# Antibody Fv variants against a bacterial DUF2693 domain-containing protein

An arginine on one strand, met by both an aspartate and a valine of the starting antibody, marked the site on the target, a bacterial DUF2693 domain-containing protein. All structures and binding outcomes here were computed, and none was measured.

Target sequence: MISVNELIENLKKGVVIIEFKKIDTGEIRSMPSTLNPELVPSSSRILNISSASDTIMVWSMDKEAWRDIRVSTIIKWSIR

Starting Fv: VH: QITLKESGPTLVKPTQTLTLTCTVSGFSLSSYTVNWIRQPPGKALEWLGVIYTIGFKLYNAAFMSRLTITKDNSKNQVVLTMNNMDPVDTATYYCARFPPDGDYVFFDYWGQGTLVTVSS VL: DIQMTQSPSSLSASVGDRVTITCKASQDIYDDLAWYQQKPGKAPKLLIYDASYRFTGVPDRFSGSGYGTDFTFTISSLQPEDIATYFCQQYKTAPYTFGQGTKLEIK

This is the structural model for those sequences.
């Protein structure tokens, strides 16, 4: 079980590696993610990010895009 | 039973504003992301934009100057507004959702679509 | 924008034939590609995702392959109910873009 608030706080500080289980394949995805505006292109930055009840929105560093990750699929996370 | 259904006017005059409503059932808009896509007659589908669970929107740059997507989670509704309609905007308009895995950005369920004709 | 070039634009085949449709991306999309079937007057239906995985309930005769820029969709033994337009979609990068489609007819 993960603390969404703690995850979001660390995402705002820098890069967080989020491990989540892909629902369709069962594969484990290890995704370098951030909510730190200095690490997001200025044209892609989001103001007023809030947590949804079921998902969190993160910037995927390797996909170079926003992803809306379902909280229930997150296995663990770690600071890079 | 997952369903999406588009509703709104089927005939719009040039320069008018189009408003379409997507009503969803079988899933929550607080949990799933909904997109608008259109298909001009005989042409390829065009992705218009998306509204994420937290209300953030991302629009196709070709349409962003006249496109607004909003939603009301409690009404299970996602609304497309497109200003300054032109006959070239005649198309079937669909709403569609992303699958449960938020790392996938293809469309697992679509509405039936609604044809919007733009003419005098 | 990533352009998806699909061929052929139309195809006529007999029941039982093997049908192959190709899709080429203007840049590397890895395996971030889906295939859809659209019957006349109906919404698209997802058949294949991640280039090669069949969506739930899709018959075994439908398959896909490819990686990078070149992708293939195959119907191993054409059935009468397969009359439709088929098209690919890339989801590597927004705006998400679609092929023009291949209209499949039974001769």
């Amino acid at each position: 079980m993960i603390s969404v608030n703690e995850l979001i706080e660390n995402l705002k500080k820098g890069v967080v590696i989020i491990e989540f289980k892909k629902i369709d394949t069962g594969e484990i995805r290890s995704m370098p993610s951030t909510l730190n505006p200095e690490l997001v292109p200025s044209s892609s930055r989001i103001l007023n990010i809030s947590s949804a009840s079921d998902t969190i929105m993160v910037w995927s560093m390797d996909k170079e895009a926003w992803r809306d990750i379902r909280v229930s699929t997150i296995i663990k996370w770690s600071i890079r | 039973q997952i369903t999406l259904k588009e509703s709104g006017p089927t005939l719009v005059k040039p320069t008018q504003t189009l408003t379409l409503t997507c009503t969803v059932s079988g899933f929550s808009l607080s949990s799933y992301t909904v997109n608008w896509i259109r298909q001009p007659p005989g042409k390829a589908l065009e992705w218009l934009g998306v509204i994420y669970t937290i209300g953030f929107k991302l629009y196709n740059a070709a349409f962003m100057s006249r496109l607004t997507i909003t939603k009301d989670n409690s009404k299970n509704q996602v609304v497309l507004t497109m200003n300054n309609m032109d006959p070239v905007d005649t198309a079937t308009y669909y709403c569609a959702r992303f699958p449960p895995d938020g790392d996938y950005v293809f469309f697992d369920y679509w509405g039936q679509g609604t044809l919007v004709t733009v003419s005098s | 924008d990533i352009q998806m070039t699909q061929s052929p634009s139309s195809l006529s085949a007999s029941v039982g034939d093997r049908v192959t449709i190709t899709c080429k991306a203007s840049q590397d999309i890895y395996d971030d590609l889906a295939w859809y079937q659209q019957k006349p007057g109906k919404a698209p239906k997802l058949l294949i995702y991640d280039a090669s995985y069949r969506f739930t309930g899709v018959p075994d005769r439908f398959s896909g392959s490819g990686y990078g820029t070149d992708f293939t969709f195959t119907i191993s033994s054409l059935q009468p109910e397969d009359i439709a337009t088929y098209f690919c979609q890339q989801y590597k990068t927004a705006p998400y873009t679609f092929g023009q489609g291949t209209k499949l007819e039974i001769k």

Residues are numbered sequentially along each chain, without an antibody numbering scheme. Each mutant was made from the current lead, initially the starting Fv, and compared with it.

Mutant 1 combined heavy-chain S31D + light-chain Y53W. Ser31 in CDR-H1 had hydrogen-bonded to target Asp54 and Arg70, while Tyr53 in CDR-L2 grazed target Thr25 and Glu27. Owing to the pair, the predicted complex weakened. No reliable pose emerged. Repulsion between the new aspartate and target Asp54 was plausible, but neither substitution was tested alone.

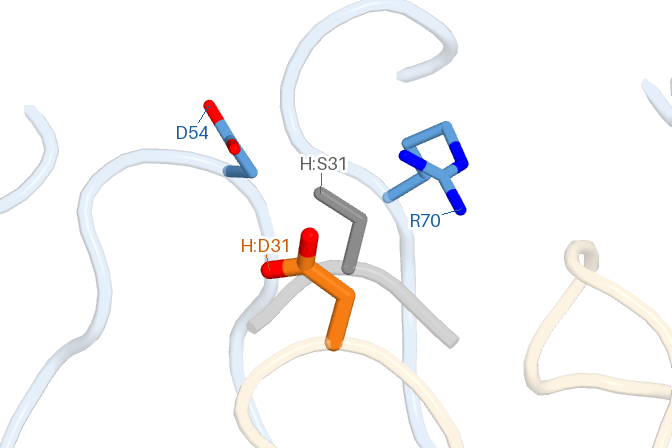
Heavy-chain S31D beside target Asp54 and Arg70, with the old side chain in gray, the new one in orange and target residues in blue. Each close-up shows one of several predicted models, with close polar atoms joined by dashes; the text goes by what most predictions agree on, which may be fewer bonds.

Mutant 2 carried heavy-chain Y32Q, replacing a CDR-H1 ring that lay against target Arg70. When it was modeled, the complex was destabilized. The antibody could not be placed with confidence, but glutamine probably lacked the broad, flat surface that a ring offers an arginine.

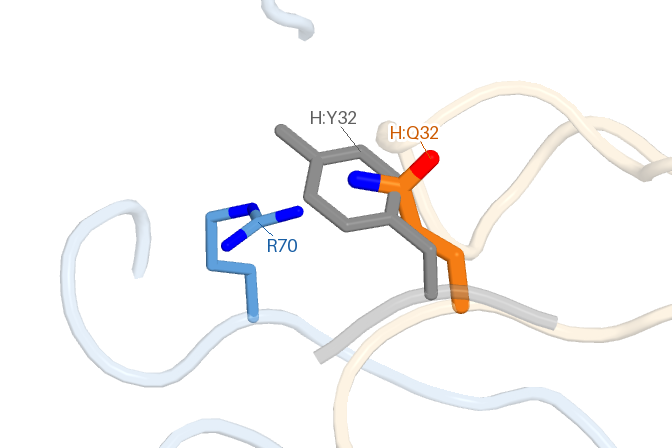
Heavy-chain Y32Q beside target Arg70.

Mutant 3 was heavy-chain Y52I + D101V. Tyr52 in CDR-H2 had rested on target Met57, and Asp101 in CDR-H3 had touched target Lys22 and Ile23, hydrogen-bonding to the latter's backbone. The pair amounted to a downgrade in predicted binding. Isoleucine removed a ring and valine a hydrogen-bonding group, but without a dependable pose neither loss could be singled out.

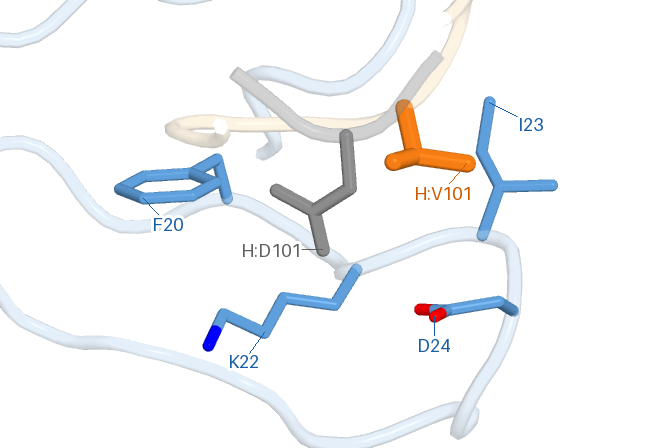
Heavy-chain D101V with target Phe20, Lys22, Ile23 and Asp24.

Mutant 4 introduced light-chain D50W in CDR-L2, where the aspartate had just reached target Lys22. Carrying it, the antibody was predicted to be a weaker binder than the current lead. Its pose was uncertain. A bulky indole may have fitted poorly where a small acid had complemented the lysine's charge.

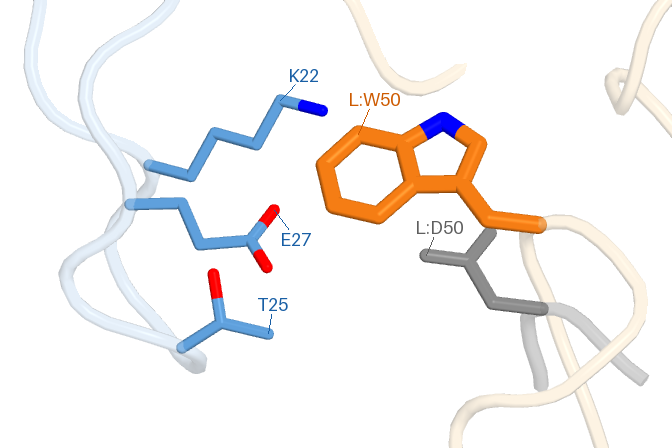
Light-chain D50W with target Lys22, Thr25 and Glu27.

Mutant 5, heavy-chain L58E, changed a CDR-H2 leucine that had no consistent contact with the target. This variant was predicted to bind far better and became the current lead. Glu58 itself only brushed target Trp66, but heavy-chain Phe56 now packed against that tryptophan, and heavy-chain Tyr104 hydrogen-bonded to target Asp24. Less favorably, heavy-chain Asp101 came near the like charge of Asp24, and heavy-chain Ser31 lost its packing against target Asp54. The benefit was probably indirect, perhaps a reseating of the loops, since the glutamate's own contact explained little.

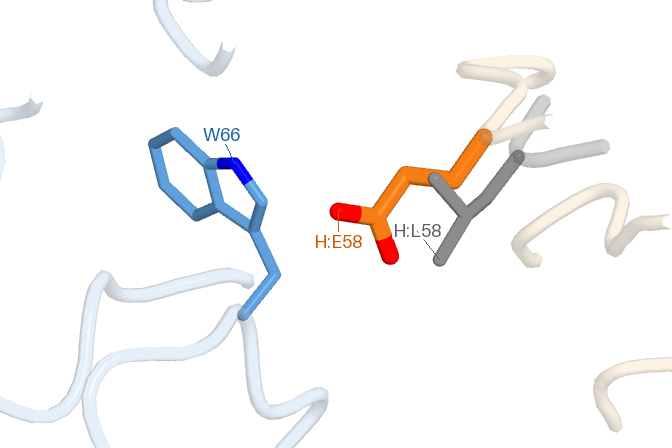
Heavy-chain L58E beside target Trp66.

Mutant 6, heavy-chain Y32F, took the hydroxyl off the ring lying against target Arg70. With this substitution, the modeled complex stayed about as stable as before, and the lead was kept. Phenylalanine preserved the packing, and heavy-chain Ser31 settled back against target Asp54. Taken with Y32Q, this suggested that the ring mattered more than its hydroxyl.

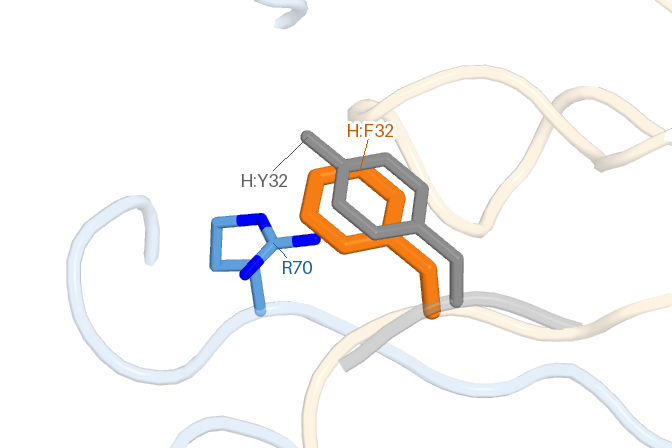
Heavy-chain Y32F beside target Arg70.

Mutant 7 placed heavy-chain P99E in CDR-H3, at a proline without a lasting target contact. When it was modeled, the complex was strongly destabilized. Glu99 sat near the negative charge of target Asp24. Heavy-chain Asp103 lost its salt bridge to target Arg67, and heavy-chain Phe56 left target Trp66. Charge repulsion and the loss of proline's restraint on the loop could both have contributed.

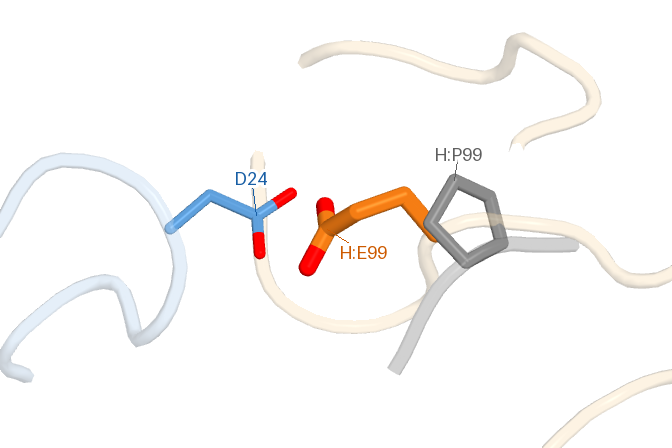
Heavy-chain P99E beside target Asp24.

Mutant 8 joined heavy-chain G102Q + light-chain Y30F. Gly102 in CDR-H3 had skimmed target Arg67, Asp68 and Ile69, and Tyr30 in CDR-L1 had grazed target Asp62. Together they were a large downgrade to predicted binding. Gln102 pressed against target Asp68, Ile69 and Arg70, while Phe30 held no regular contact. The salt bridge from heavy-chain Asp103 to target Arg67 disappeared, as did the hydrogen bond from heavy-chain Tyr104 to target Asp24. A side chain in place of glycine may have shifted the loop on the strand, although the light-chain substitution could have shared the blame.

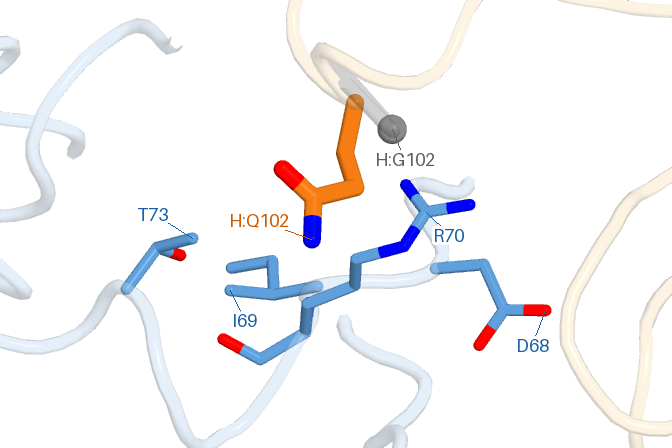
Heavy-chain G102Q with target Asp68, Ile69, Arg70 and Thr73.

Mutant 9, heavy-chain F56D, replaced a CDR-H2 ring nestled against target Ile46, Met57 and Trp66. Carrying it, the antibody was expected to bind more weakly than the current lead. Asp56 still touched Ile46 and formed hydrogen bonds to target Asn48, but it gave up Met57 and Trp66. The new polar bonds apparently did not repay the loss of hydrophobic packing.

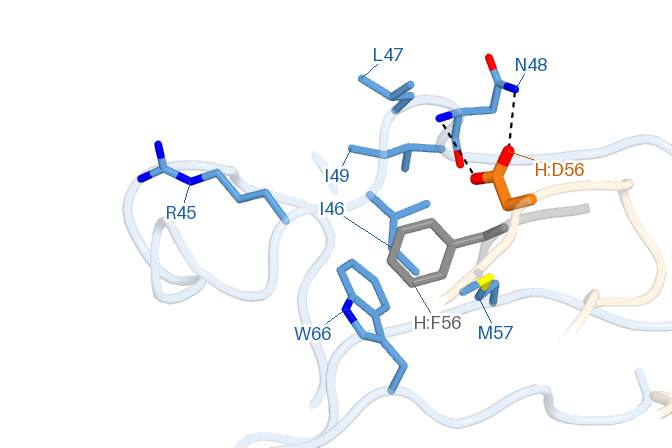
Heavy-chain F56D with target residues including Ile46, Asn48, Met57 and Trp66.

Mutant 10 was light-chain Y96H, at a CDR-L3 tyrosine in faint contact with target Arg67. The variant bound the target worse in the prediction. His96 made no persistent contact, and target Asp24 lost its hydrogen bonds to heavy-chain Tyr104 and light-chain Tyr49, although CDR-H3 gained packing against target Lys22 and Ile23. The larger ring may have helped position the neighboring loops.

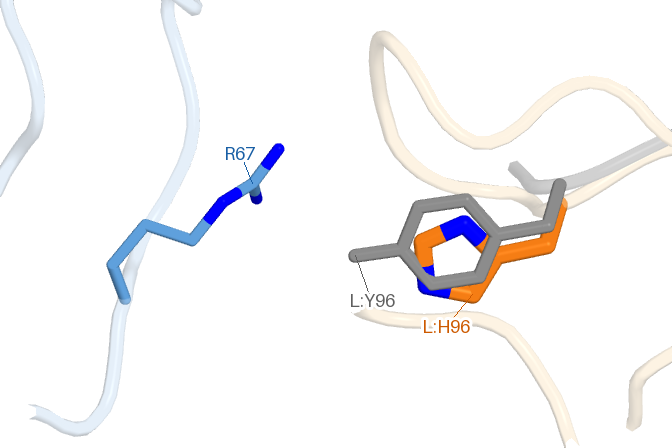
Light-chain Y96H beside target Arg67.

Mutant 11 combined heavy-chain F56K + D103Y. Phe56 had covered target Ile46, Met57 and Trp66, while Asp103 in CDR-H3 had lain against target Phe20 and formed salt bridges with target Lys22, Arg29 and Arg67. Owing to these substitutions, the computed complex weakened greatly. Lys56 kept Ile46 and Met57 but lost Trp66. Tyr103 packed against target Phe20, Met31 and Lys63 without the salt bridges, and neighboring hydrogen bonds to target Ile23 and Asp24 were lost. Removing the acid from a basic cluster was a likely cost, though its share was not isolated.

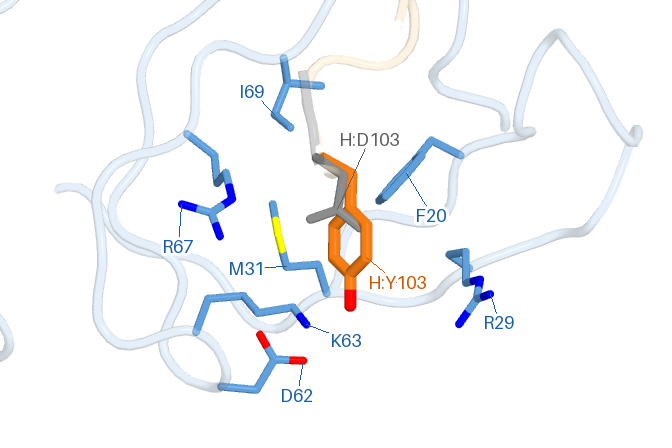
Heavy-chain D103Y with target residues including Phe20, Arg29, Met31, Lys63 and Arg67.

Mutant 12 was heavy-chain S31A + I54W. Ser31 had hydrogen-bonded to target Asp54 and Arg70, and Ile54 in CDR-H2 had leaned on target Met57. The pair represented a downgrade to modeled binding. Ala31 kept only the backbone hydrogen bond to Arg70, and heavy-chain Tyr32 no longer packed against that arginine. Trp54 left Met57 for glancing contact with target Ser50, Ser51 and Ala52. Either the missing hydroxyl or an oversized ring could have been responsible.

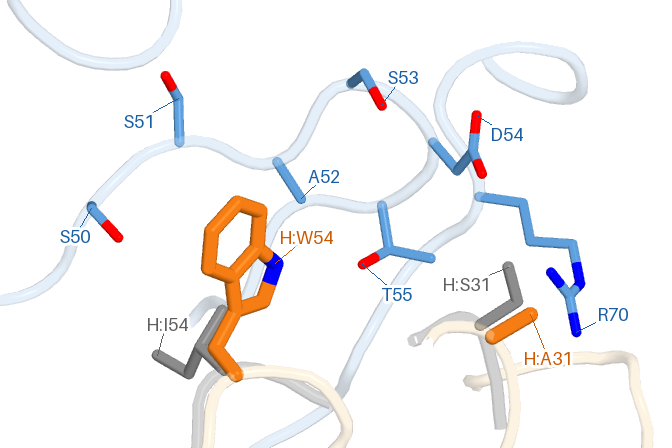
Heavy-chain S31A + I54W with target Ser50 through Thr55 and Arg70.

Mutant 13 carried heavy-chain T33N + T53V. In the current lead, Thr33 in CDR-H1 scarcely reached target Asp68, while Thr53 in CDR-H2 hydrogen-bonded to target Thr55 and Asp68. Carrying both substitutions, the antibody was predicted to be a stronger binder, and it became the current lead with L58E retained. Asn33 now hydrogen-bonded to Asp68, and Val53 packed against Thr55. Heavy-chain Pro100 settled onto both target residues and made a main-chain hydrogen bond with the backbone of target Arg70. Heavy-chain Ser31 lost its bond to target Asp54, and heavy-chain Tyr32 its packing against Arg70. The longer asparagine may have taken over the polar role as CDR-H3 seated more closely, but the credit belonged to the pair.

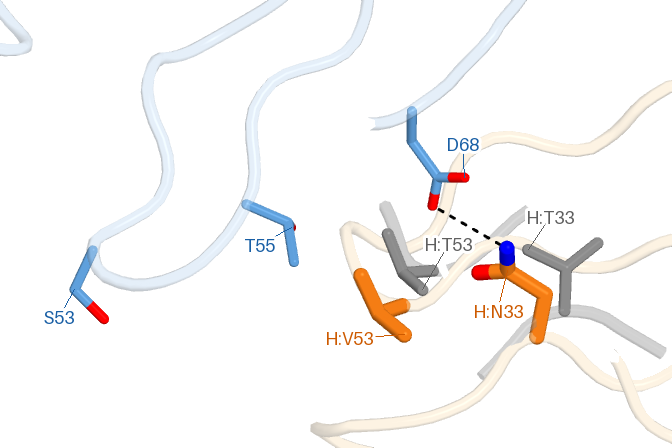
Heavy-chain T33N + T53V with target Ser53, Thr55 and Asp68.

Mutant 14, heavy-chain Y52L, replaced a ring spanning target Met57 and Asp68. When it was modeled, the complex was severely destabilized. Leu52 reached only Met57. Despite some heavy-chain gains elsewhere, light-chain Tyr30 lost its hydrogen bond to the backbone of target Asp62, and light-chain Tyr49 parted from target Asp24. An aliphatic side chain seemed unable to hold the same orientation, consistent with the earlier mutant containing Y52I.

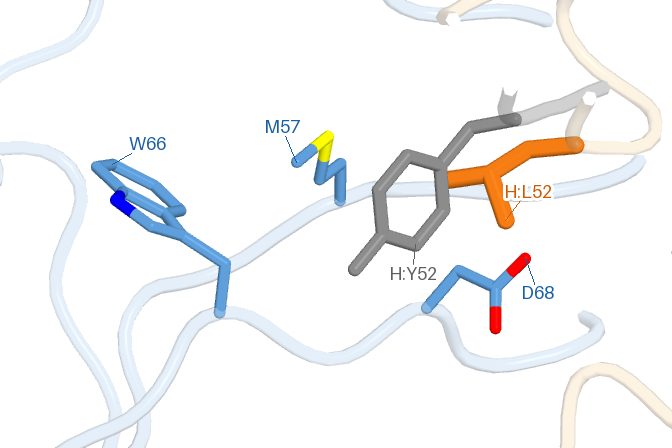
Heavy-chain Y52L with target Met57, Trp66 and Asp68.

Mutant 15 was light-chain Y91F, at a CDR-L3 residue that hydrogen-bonded to target Arg67 through its backbone. The variant was predicted to bind about as well and was not carried forward. Phe91 made the same bond, so the hydroxyl appeared dispensable.

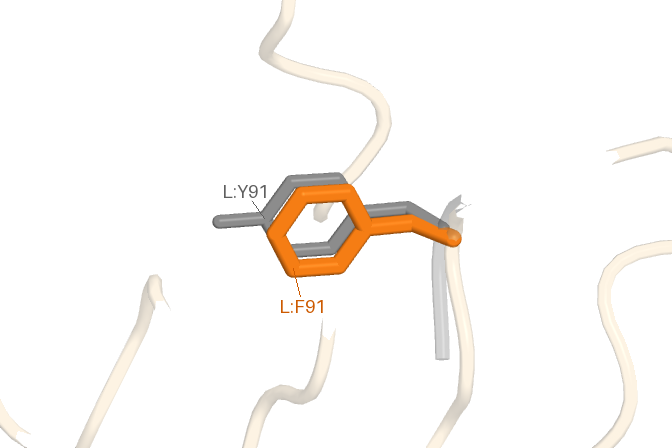
Light-chain Y91F, with no target residue near enough to be drawn.

Mutant 16, heavy-chain F56G, removed the side chain that rested on target Ile46 and Met57 in the current lead. Owing to this substitution, the predicted complex weakened. Gly56 merely skirted target Ile46 and Leu47. Heavy-chain Ile54 picked up target Ile49, while light-chain Asp32 lost packing against target Lys63. As with the aspartate and lysine tried here, poorer coverage of the hydrophobic patch was a likely cost.

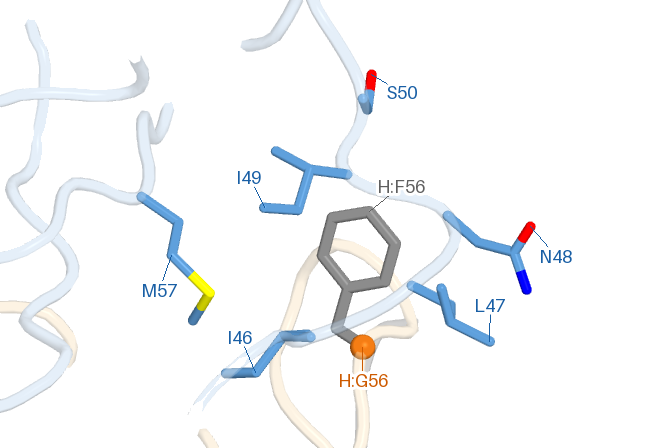
Heavy-chain F56G with target Ile46 through Ser50 and Met57.

Mutant 17 introduced heavy-chain Y104S in CDR-H3, where the tyrosine had lain along target Lys22. When it was modeled, the complex was stabilized, and this mutant became the current lead. Ser104 hardly touched Lys22, and light-chain Tyr49 lost its hydrogen bond to target Asp24, but heavy-chain Asp103 gained a backbone hydrogen bond to target Arg67. A smaller neighbor may have let Asp103 settle better, though the contacts explained the gain only in part.

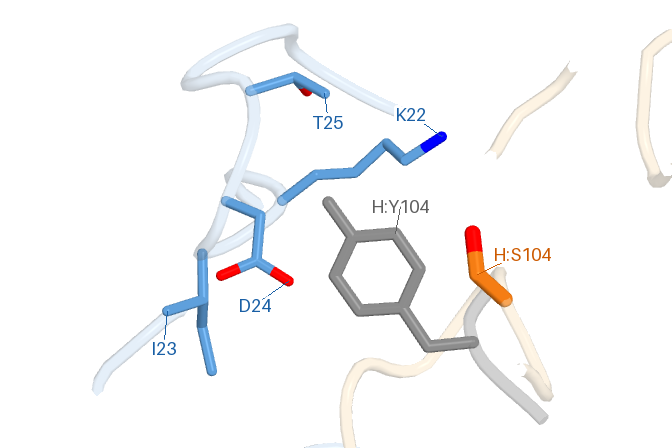
Heavy-chain Y104S with target Lys22, Ile23, Asp24 and Thr25.

The best design overall was mutant 17, carrying heavy-chain T33N + T53V + L58E + Y104S with the light chain unchanged. It was predicted to bind far better than the starting Fv, and its interface was modeled with confidence.

Final Fv: VH: QITLKESGPTLVKPTQTLTLTCTVSGFSLSSYNVNWIRQPPGKALEWLGVIYVIGFKEYNAAFMSRLTITKDNSKNQVVLTMNNMDPVDTATYYCARFPPDGDSVFFDYWGQGTLVTVSS VL: DIQMTQSPSSLSASVGDRVTITCKASQDIYDDLAWYQQKPGKAPKLLIYDASYRFTGVPDRFSGSGYGTDFTFTISSLQPEDIATYFCQQYKTAPYTFGQGTKLEIK

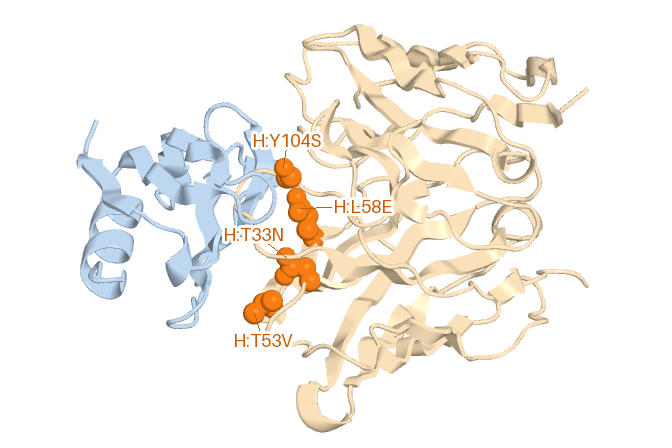
The final complex, with the target in pale blue, the antibody in pale orange and side chains that differ from the start as orange spheres.

Against this target, the predictions favored a CDR-H3 lying close along the strand from target Arg67 to Arg70. In the final model, heavy-chain Pro100 and Gly102 paired backbone to backbone with that strand, and heavy-chain Val105 rested on Arg67. Acids met the nearby basic residues: heavy-chain Asp103 formed salt bridges with target Lys22, Arg29 and Lys63, supported by light-chain Asp50 at Lys22 and light-chain Asp32 at Lys63.

The predictions also favored aromatic rings at heavy-chain 52 and 56, with heavy-chain Ile54 alongside, over the hydrophobic patch of target Ile46, Met57 and Trp66. Tyrosine or phenylalanine served at heavy-chain 32 and light-chain 91, and tyrosine outranked histidine at light-chain 96. Elsewhere in the heavy chain, they preferred glutamate at 58, a small serine at 104, and asparagine at 33 together with valine at 53.

They argued against removing the heavy-chain rings at 32, 52 or 56, replacing heavy-chain Pro99 with an acid near target Asp24, and putting tryptophan at light-chain 50. On the less certain evidence of paired substitutions, they also discouraged enlarging heavy-chain Ile54 or Gly102 and giving up the acids at heavy-chain 101 and 103.